Interviewer: The target is a bacterial DUF1823 domain-containing protein.

Its sequence is: MSIPPLNTETIWAILNEEIDDNMVNQLVWHYLGYRYNETNNVWDTTNVAPEWRDEYPTTPPDFIDSRPASVKLTRSIPSENKQLLKEQLGFKGYKIGEFGPRQTRRATVANWLLSYMQLQKP

The starting minibinder is: MSRVERQLRKLRRVLKEIGLSEEEREKLIKVFIAFADDLDYGIEDFLQYVGFSLGEEPAEKIRRALLG

Co-folded model of the target and the binder:
Amino acid sequence: MSIPPLNTETIWAILNEEIDDNMVNQLVWHYLGYRYNETNNVWDTTNVAPEWRDEYPTTPPDFIDSRPASVKLTRSIPSENKQLLKEQLGFKGYKIGEFGPRQTRRATVANWLLSYMQLQKP
Amino acid sequence: MSRVERQLRKLRRVLKEIGLSEEEREKLIKVFIAFADDLDYGIEDFLQYVGFSLGEEPAEKIRRALLG
């Protein structure tokens, strides 16, 4: 199983629930630097930044099911990038009462990934 | 009064100040309760919900009211 490419089509797929929670998590884990070693059945954290590795040194967190993890991810998004889904993709948001915590955390991941893409550009 | 009840009172007040209808306010109260099982993290999650539904400005007003 391979992760999808990181592009705006993938971001929309997350927002439109075309990619399941496991795959959404794998995207974030990959770009945080987590790599799974299948031979030893452990996560290699060599390239994970200290602020993530210190808190999650063995297993990367479930960003969809873990509120503390989702909040840490939210806080890591630069302030200027907090609204990229609206500003760059025209995402109009969700209607009050028609979505819940799971969709909110998926949207947070989508915004974090879009912010990651933005930060990679010169 | 519980910590959740105190935060709900603050939330009701700021939602009225923002100018939301009674229907919108009651919907957001129900949503807040869904996030309130862990208030230390649940308020942050709720603020993301508000940002994705109402936008950044209302979310910041609510943040100031609940988190100071």
């Amino acid at each position: 199983m391979s992760i999808p490419p990181l592009n705006t089509e993938t971001i929309w797929a997350i927002l439109n629930e075309e990619i399941d929670d496991n795959m959404v998590n794998q995207l974030v884990w990959h770009y945080l630097g987590y790599r799974y070693n299948e031979t030893n059945n452990v996560w290699d954290t060599t390239n994970v930044a200290p602020e993530w590795r210190d808190e999650y040194p063995t297993t990367p967190p479930d960003f969809i099911d873990s509120r503390p993890a989702s909040v840490k991810l939210t806080r890591s998004i630069p302030s200027e990038n907090k609204q990229l889904l609206k500003e760059q993709l025209g995402f109009k948001g969700y209607k009050i009462g028609e979505f819940g915590p799971r969709q909110t955390r998926r949207a947070t991941v989508a915004n974090w990934l879009l912010s990651y893409m933005q930060l990679q550009k010169p | 009064m519980s910590r959740v009840e105190r935060q709900l009172r603050k939330l009701r007040r700021v939602l009225k100040e923002i100018g939301l209808s009674e229907e919108e306010r009651e919907k957001l109260i129900k949503v807040f309760i869904a996030f309130a099982d862990d208030l230390d993290y649940g308020i942050e999650d709720f603020l993301q919900y508000v940002g994705f539904s109402l936008g950044e400005e209302p979310a910041e007003k609510i943040r100031r009211a609940l988190l100071g």

Designer: All structures and effects on binding here are computed predictions, not measurements.

Interviewer: Can a mutant with I29F, F35K and Y41D out-bind the starting design?

Designer: Yes, it is predicted to. In the binder's second helix, K35 keeps the backbone hydrogen bond to target R67 but gives up the phenylalanine's contact with target P101, while position 29 has no steady partner before or after. In the third helix, D41 still lies against target R67 and V71, though it no longer reaches P68. Binder E44 also loses its salt bridge to target R75, and binder F52 its contact with target L85.

Those losses don't explain a gain. An acid at 41 may suit the nearby target arginines, but no single replacement can take the credit. All three go forward as the working design.

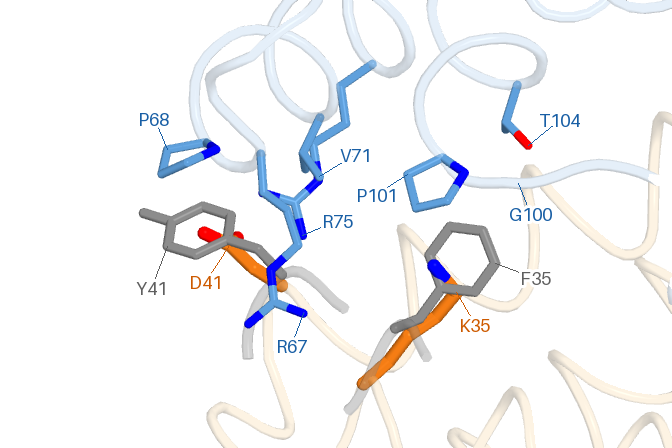
Y41D and F35K near target R67, P68, V71, R75 and P101, with old side chains in gray, new ones in orange and target residues in blue. Only one of the repeated predictions is pictured each time, with dashes for its possible hydrogen bonds; only those that persist from model to model count as bonds in the text.

Interviewer: Explain what G42Y does to binding.

Designer: It badly impairs predicted binding. This third-helix glycine only grazes target R67, whereas tyrosine rests against it. The ring may crowd an arginine that several binder residues already engage, so an added contact need not be a useful one.

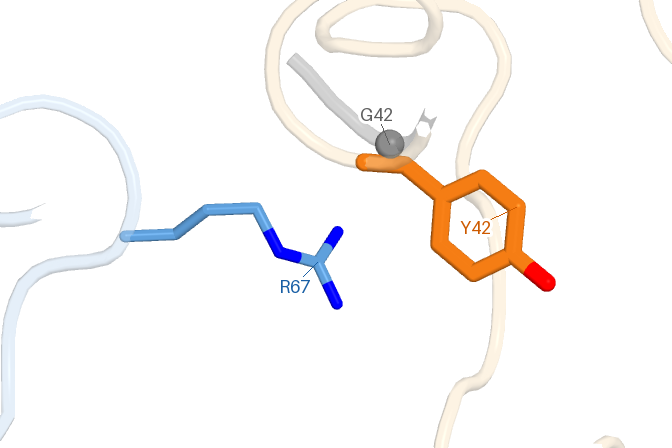
G42Y beside target R67.

Interviewer: What would you expect from Q48R?

Designer: Expect weaker binding. From the third helix, Q48 hydrogen-bonds to target T74 and to the backbone of target S70. Arginine stays against T74 but makes neither bond. Binder D41 gains a salt bridge to target R75, and binder F52 a contact with target Y94, apparently without making up the loss.

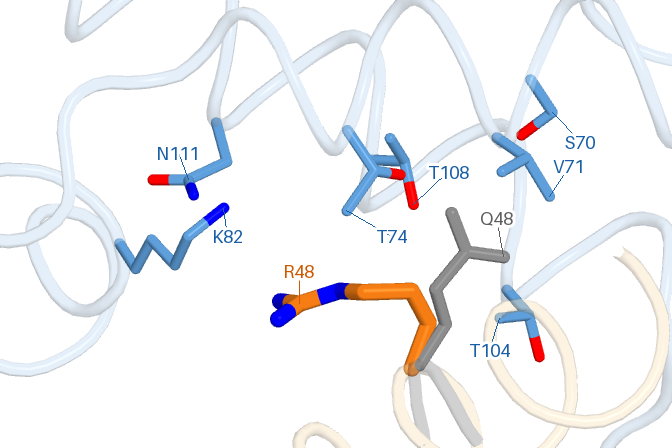
Q48R among target S70, V71, T74, K82 and T108.

Interviewer: Up, down or flat after S53V?

Designer: Sharply down, in the prediction. S53, late in the third helix, sits against target F99. With valine, the binder cannot be placed on the target reliably, so there are no new contacts to read. A branched side chain may be too bulky here, and valine is also a modest helix former.

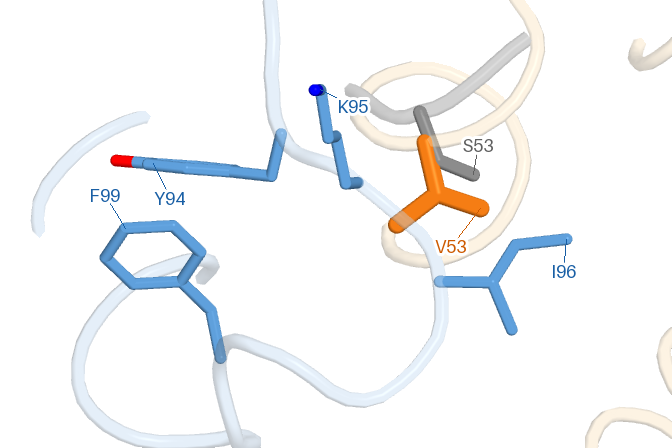
S53V with target Y94, K95, I96 and F99.

Interviewer: Is binding preserved, improved or reduced following D37A?

Designer: Predicted binding is greatly reduced. D37, in the loop between the binder's second and third helices, forms a salt bridge with target R67. Alanine has no charge and finds no lasting contact. Binder F52 and S53 pick up interactions with target Y94, but the charge pair seems to matter much more.

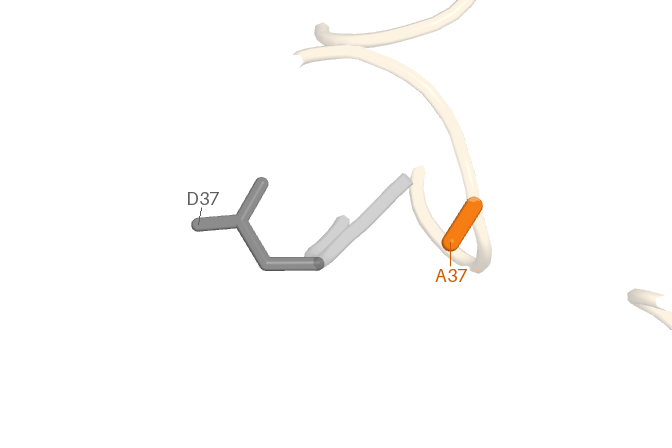
D37A, with the old binder laid onto the new pose and no target residue near enough to draw.

Interviewer: Does L28F tend to improve or spoil binding?

Designer: It is predicted to spoil it severely. Both side chains reach from the second helix to target I96, but with phenylalanine, binder E24 and L54 lose their hold on that isoleucine. Binder Y49 now touches it, and binder F52 and S53 engage target Y94. I infer that the larger ring disturbs a close fit around I96.

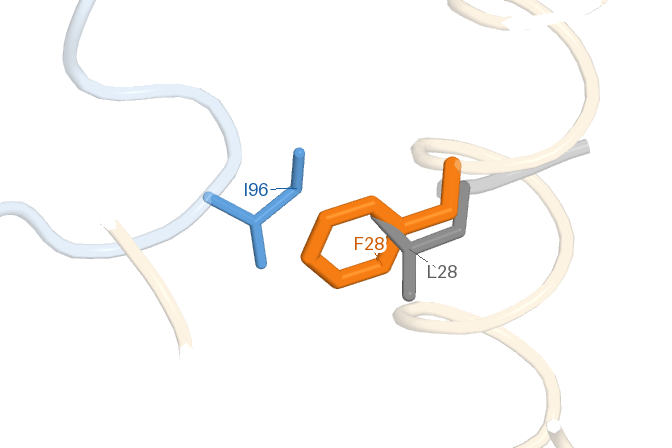
L28F next to target I96.

Interviewer: Can the K27R mutant out-bind the working design?

Designer: No, its predicted binding falls short. K27, in the second helix, also lies against target I96. Arginine keeps that contact and the positive charge, and adds a hydrogen bond to the I96 backbone. The contacts don't account for the decline.

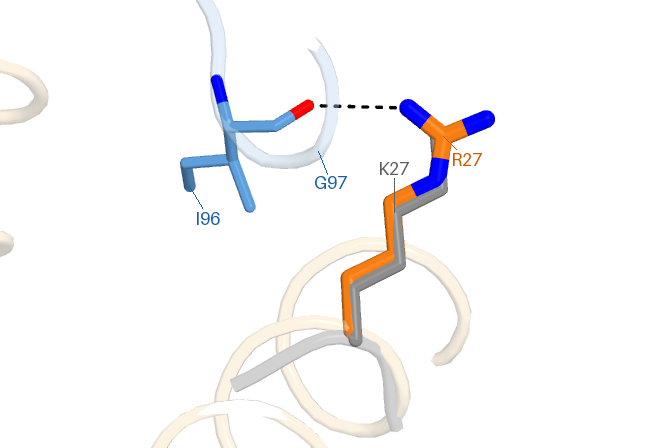
K27R with target I96 and G97.

Interviewer: Explain what K35E, D37H and S53K do together.

Designer: They greatly impair modelled binding, and no dependable arrangement of the complex emerges. In the working design, K35 and D37 engage target R67, and S53 meets target F99. Histidine removes the loop's negative charge, and lysine puts a long, charged chain where a small one sits. Either could hurt, but their effects can't be separated from each other or from K35E.

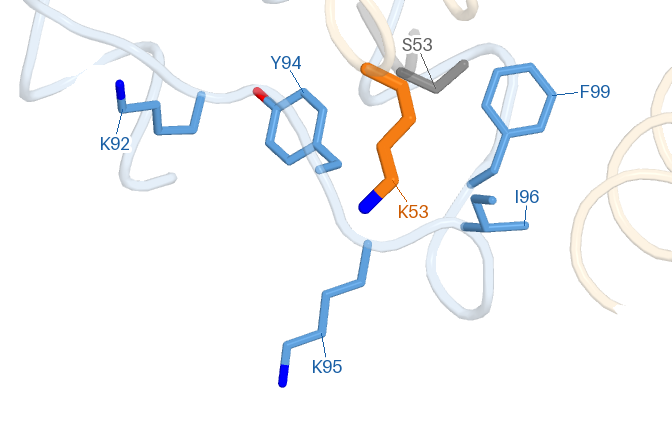
S53K near target K92, Y94, K95, I96 and F99.

Interviewer: What would you expect if D38Y were applied?

Designer: Expect much weaker binding. This loop aspartate only brushes target R67, and tyrosine makes no steady contact, while binder F52 gains one with target Y94. That hardly explains so large a drop. Perhaps the acid contributes longer-range attraction or helps shape the loop that carries D37.

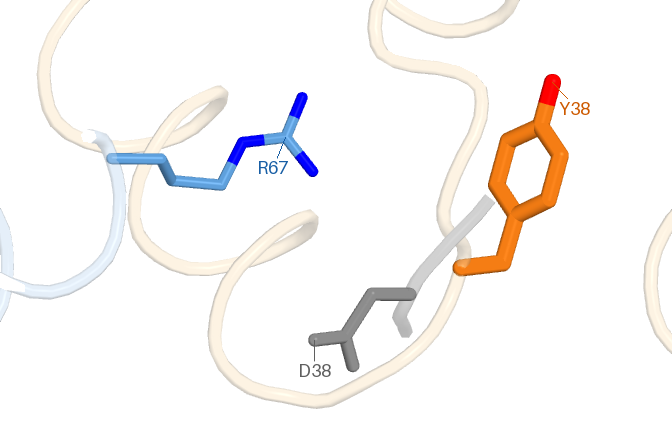
D38Y near target R67.

Interviewer: Up, down or flat with G51A?

Designer: Up, by the prediction. Neither residue at this third-helix position has a steady target contact, but the neighboring F52 regains its contact with target L85. Alanine favors a helix more than glycine does, so it may steady the segment that presents F52. G51A joins the three earlier replacements in the working design.

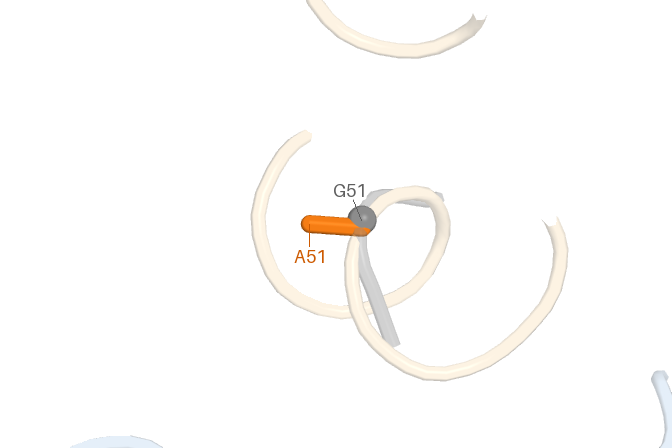
G51A, with no target residue close enough to be shown.

Interviewer: Is binding preserved, improved or reduced after L28M?

Designer: It is predicted to be reduced. Methionine touches target I96 just as leucine does, so the contacts offer no clear cause. Its more flexible chain may fill the space less snugly than branched leucine.

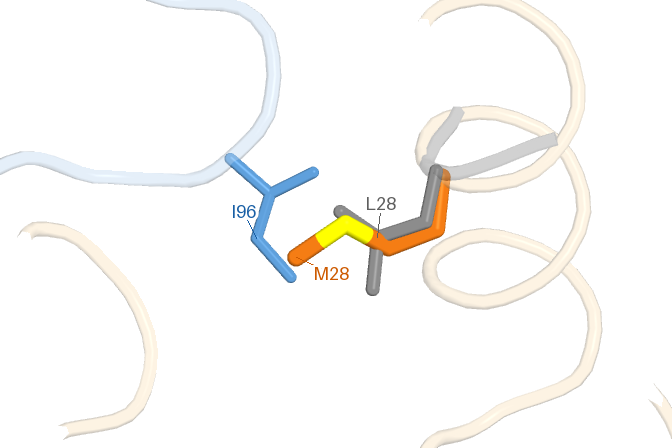
L28M beside target I96.

Interviewer: Does Q48Y improve binding or spoil it?

Designer: It spoils predicted binding badly. In the current working design, Q48 rests on target T74 and hydrogen-bonds to target T108. The tyrosine mutant has no trustworthy docked position. As with arginine, a larger side chain may be unable to reproduce glutamine's fit among these polar groups.

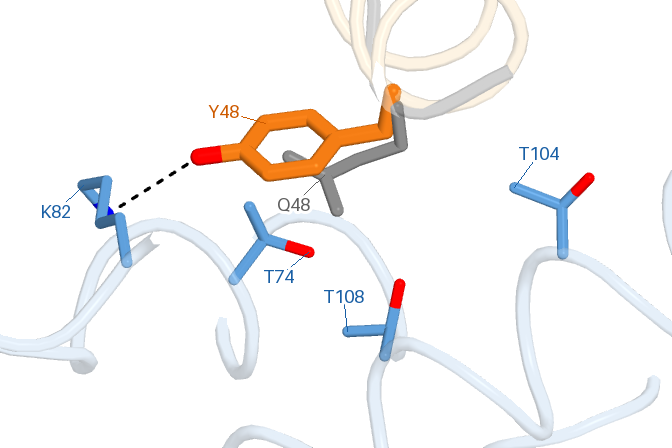
Q48Y with target T74, K82, T104 and T108.

Interviewer: Can Y49M out-bind the working design?

Designer: No, it is computed to fall far short. Y49, in the third helix, lies against target F99 and hydrogen-bonds to the backbone of target G97 and F99. Methionine touches target F99, G100 and T104 but has no hydroxyl for those bonds. New hydrogen bonds from binder S53 to the target's Y94 backbone, and from binder E56 to target Q83, apparently don't compensate.

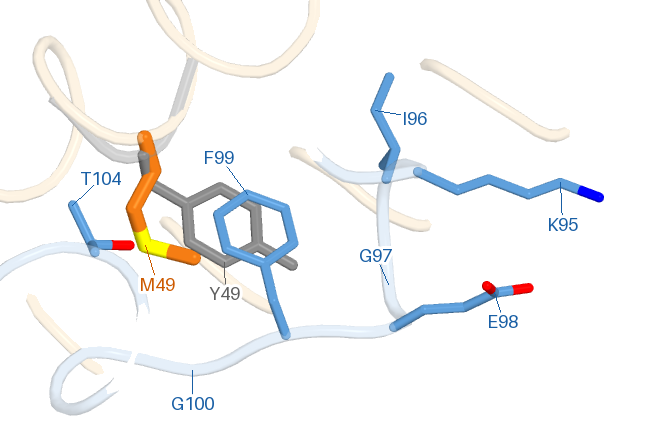
Y49M alongside target I96, G97, F99, G100 and T104.

Interviewer: Explain what L28V does.

Designer: It impairs modelled binding. Valine still reaches target I96, but binder Y49 loses its bond to the target's F99 backbone, and binder K35 comes close to the like charge of target R67. The shorter side chain may let the binder settle differently, with effects beyond its own site.

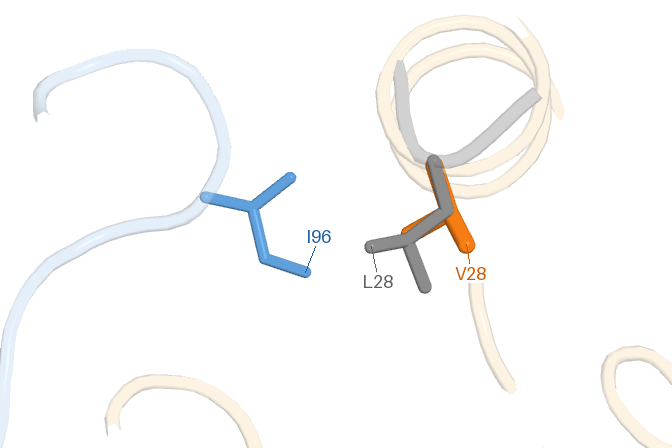
L28V with target I96.

Interviewer: What would you expect from D45L?

Designer: Weaker binding, most likely, going by the prediction. From the third helix, D45 forms salt bridges with target R67 and R105. Leucine touches target R67 and V71 but can pair with neither charge, and binder D41 slips off R67. Binder E44 and E56 gain contacts with target T74 and K82, respectively, and binder K35 is no longer close to target R105. The lost salt bridges seem to outweigh all that.

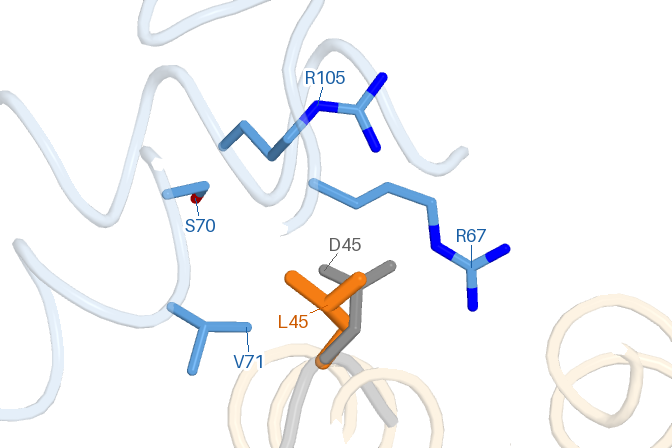
D45L among target R67, S70, V71 and R105.

Interviewer: Up, down or flat with E44S, Y49F and F52W together?

Designer: Far down, as modelled. All three are in the third helix. S44 keeps the contact with target V71 and adds a hydrogen bond to target R75. W52 retains phenylalanine's contacts with target L85, A107 and T108 and its backbone bond with Y94, while also reaching Q83, F91 and N111 and bonding to T108. Binder Q48 gains a bond to target S70 too.

However, F49 lies against target F99 and G100 without tyrosine's bonds to the loop backbone. That echoes Y49M and makes the missing hydroxyl a suspect, though this mutant doesn't isolate it.

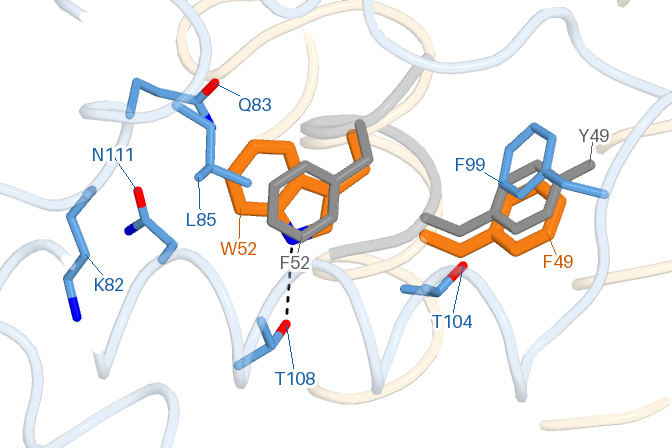
F52W and Y49F with target Q83, L85, F99, T108 and N111.

Interviewer: Is binding preserved, improved or reduced following L28A, Q48F and S53T?

Designer: Greatly reduced in the prediction, with the binder's placement too uncertain to interpret. Alanine shortens the side chain facing target I96, phenylalanine cannot make glutamine's hydrogen bond to target T108, and threonine adds a branch beside target F99. Other replacements at each position fare poorly alone, so any of these could contribute.

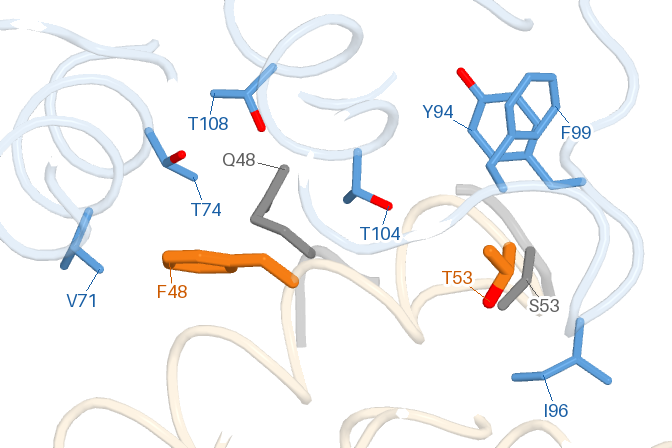
Q48F and S53T near target T74, Y94, I96, F99 and T108.

Interviewer: Does A34Y tend to improve or spoil binding?

Designer: It tends to spoil it, according to the prediction. A34, in the second helix, makes only glancing contact with target R67, and tyrosine does no more despite its size. The contacts leave this one unexplained.

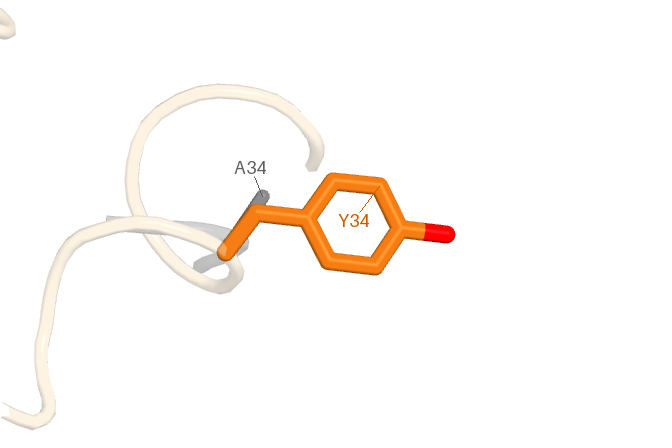
A34Y, with no target residue within drawing range.

Interviewer: Can a mutant with G42S, F52Y and L54V out-bind the working design?

Designer: No, predicted binding falls far short. These third-helix positions all keep their target partners: S42 skims R67, Y52 meets L85, A107 and T108 and bonds to the Y94 backbone, and V54 touches I96. Elsewhere, binder Q48 gains a bond to the target's S70 backbone, binder E56 meets target K82, and binder K35 moves clear of target R105. But binder D45 loses its salt bridge to target R67. That loss may matter, although I can't assign it to one replacement.

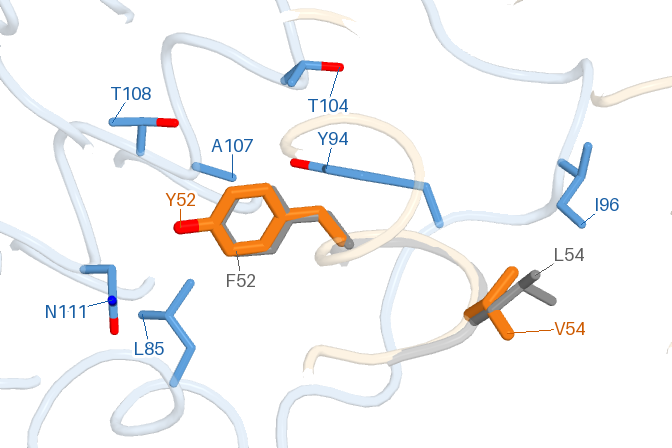
F52Y and L54V with target L85, Y94, I96, A107 and T108.

Interviewer: Which design is best overall?

Designer: The one carrying I29F, F35K, Y41D and G51A. It is predicted to bind far better than the start, and its interface is modelled with confidence.

Its sequence is: MSRVERQLRKLRRVLKEIGLSEEEREKLFKVFIAKADDLDDGIEDFLQYVAFSLGEEPAEKIRRALLG

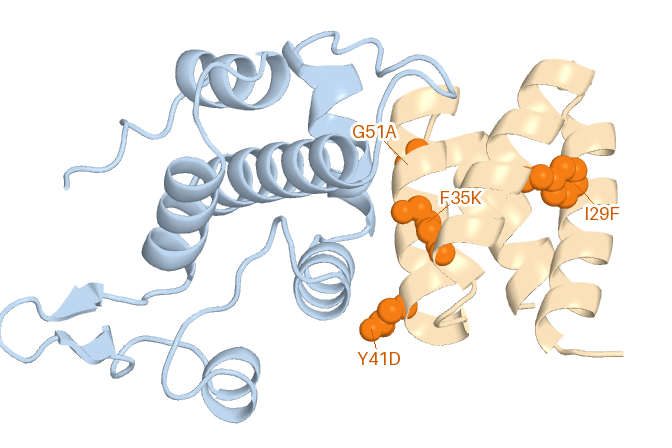
The whole final complex, with the target in pale blue, the binder in pale orange and the side chains that differ from the start as orange spheres.

Interviewer: What does this target want from a binder?

Designer: The predictions favor acids facing its arginines: binder D37 paired with target R67, and binder D45 with both R67 and R105. They also favor keeping binder D38 nearby. D41 fits that pattern, but is supported only in combination with F29 and K35.

Along the target's loop, they favor a close fit. Binder E24, K27, L28 and L54 surround target I96, with leucine preferred at 28 over phenylalanine, methionine or valine, and lysine over arginine at 27. Binder Y49 supplies a ring against target F99 and a hydroxyl for the loop backbone, with a small serine at 53 beside it.

Against the target's helices, they favor glutamine at binder position 48 for hydrogen bonding near target T74 and T108. Binder F52 covers target L85, A107 and T108 and pairs its backbone with Y94, with a helix-friendly alanine next to it at 51.

They argue against tyrosine's bulk at binder positions 34 and 42, larger side chains at 48 and 53, and trading salt bridges or hydrogen bonds for extra hydrophobic contact.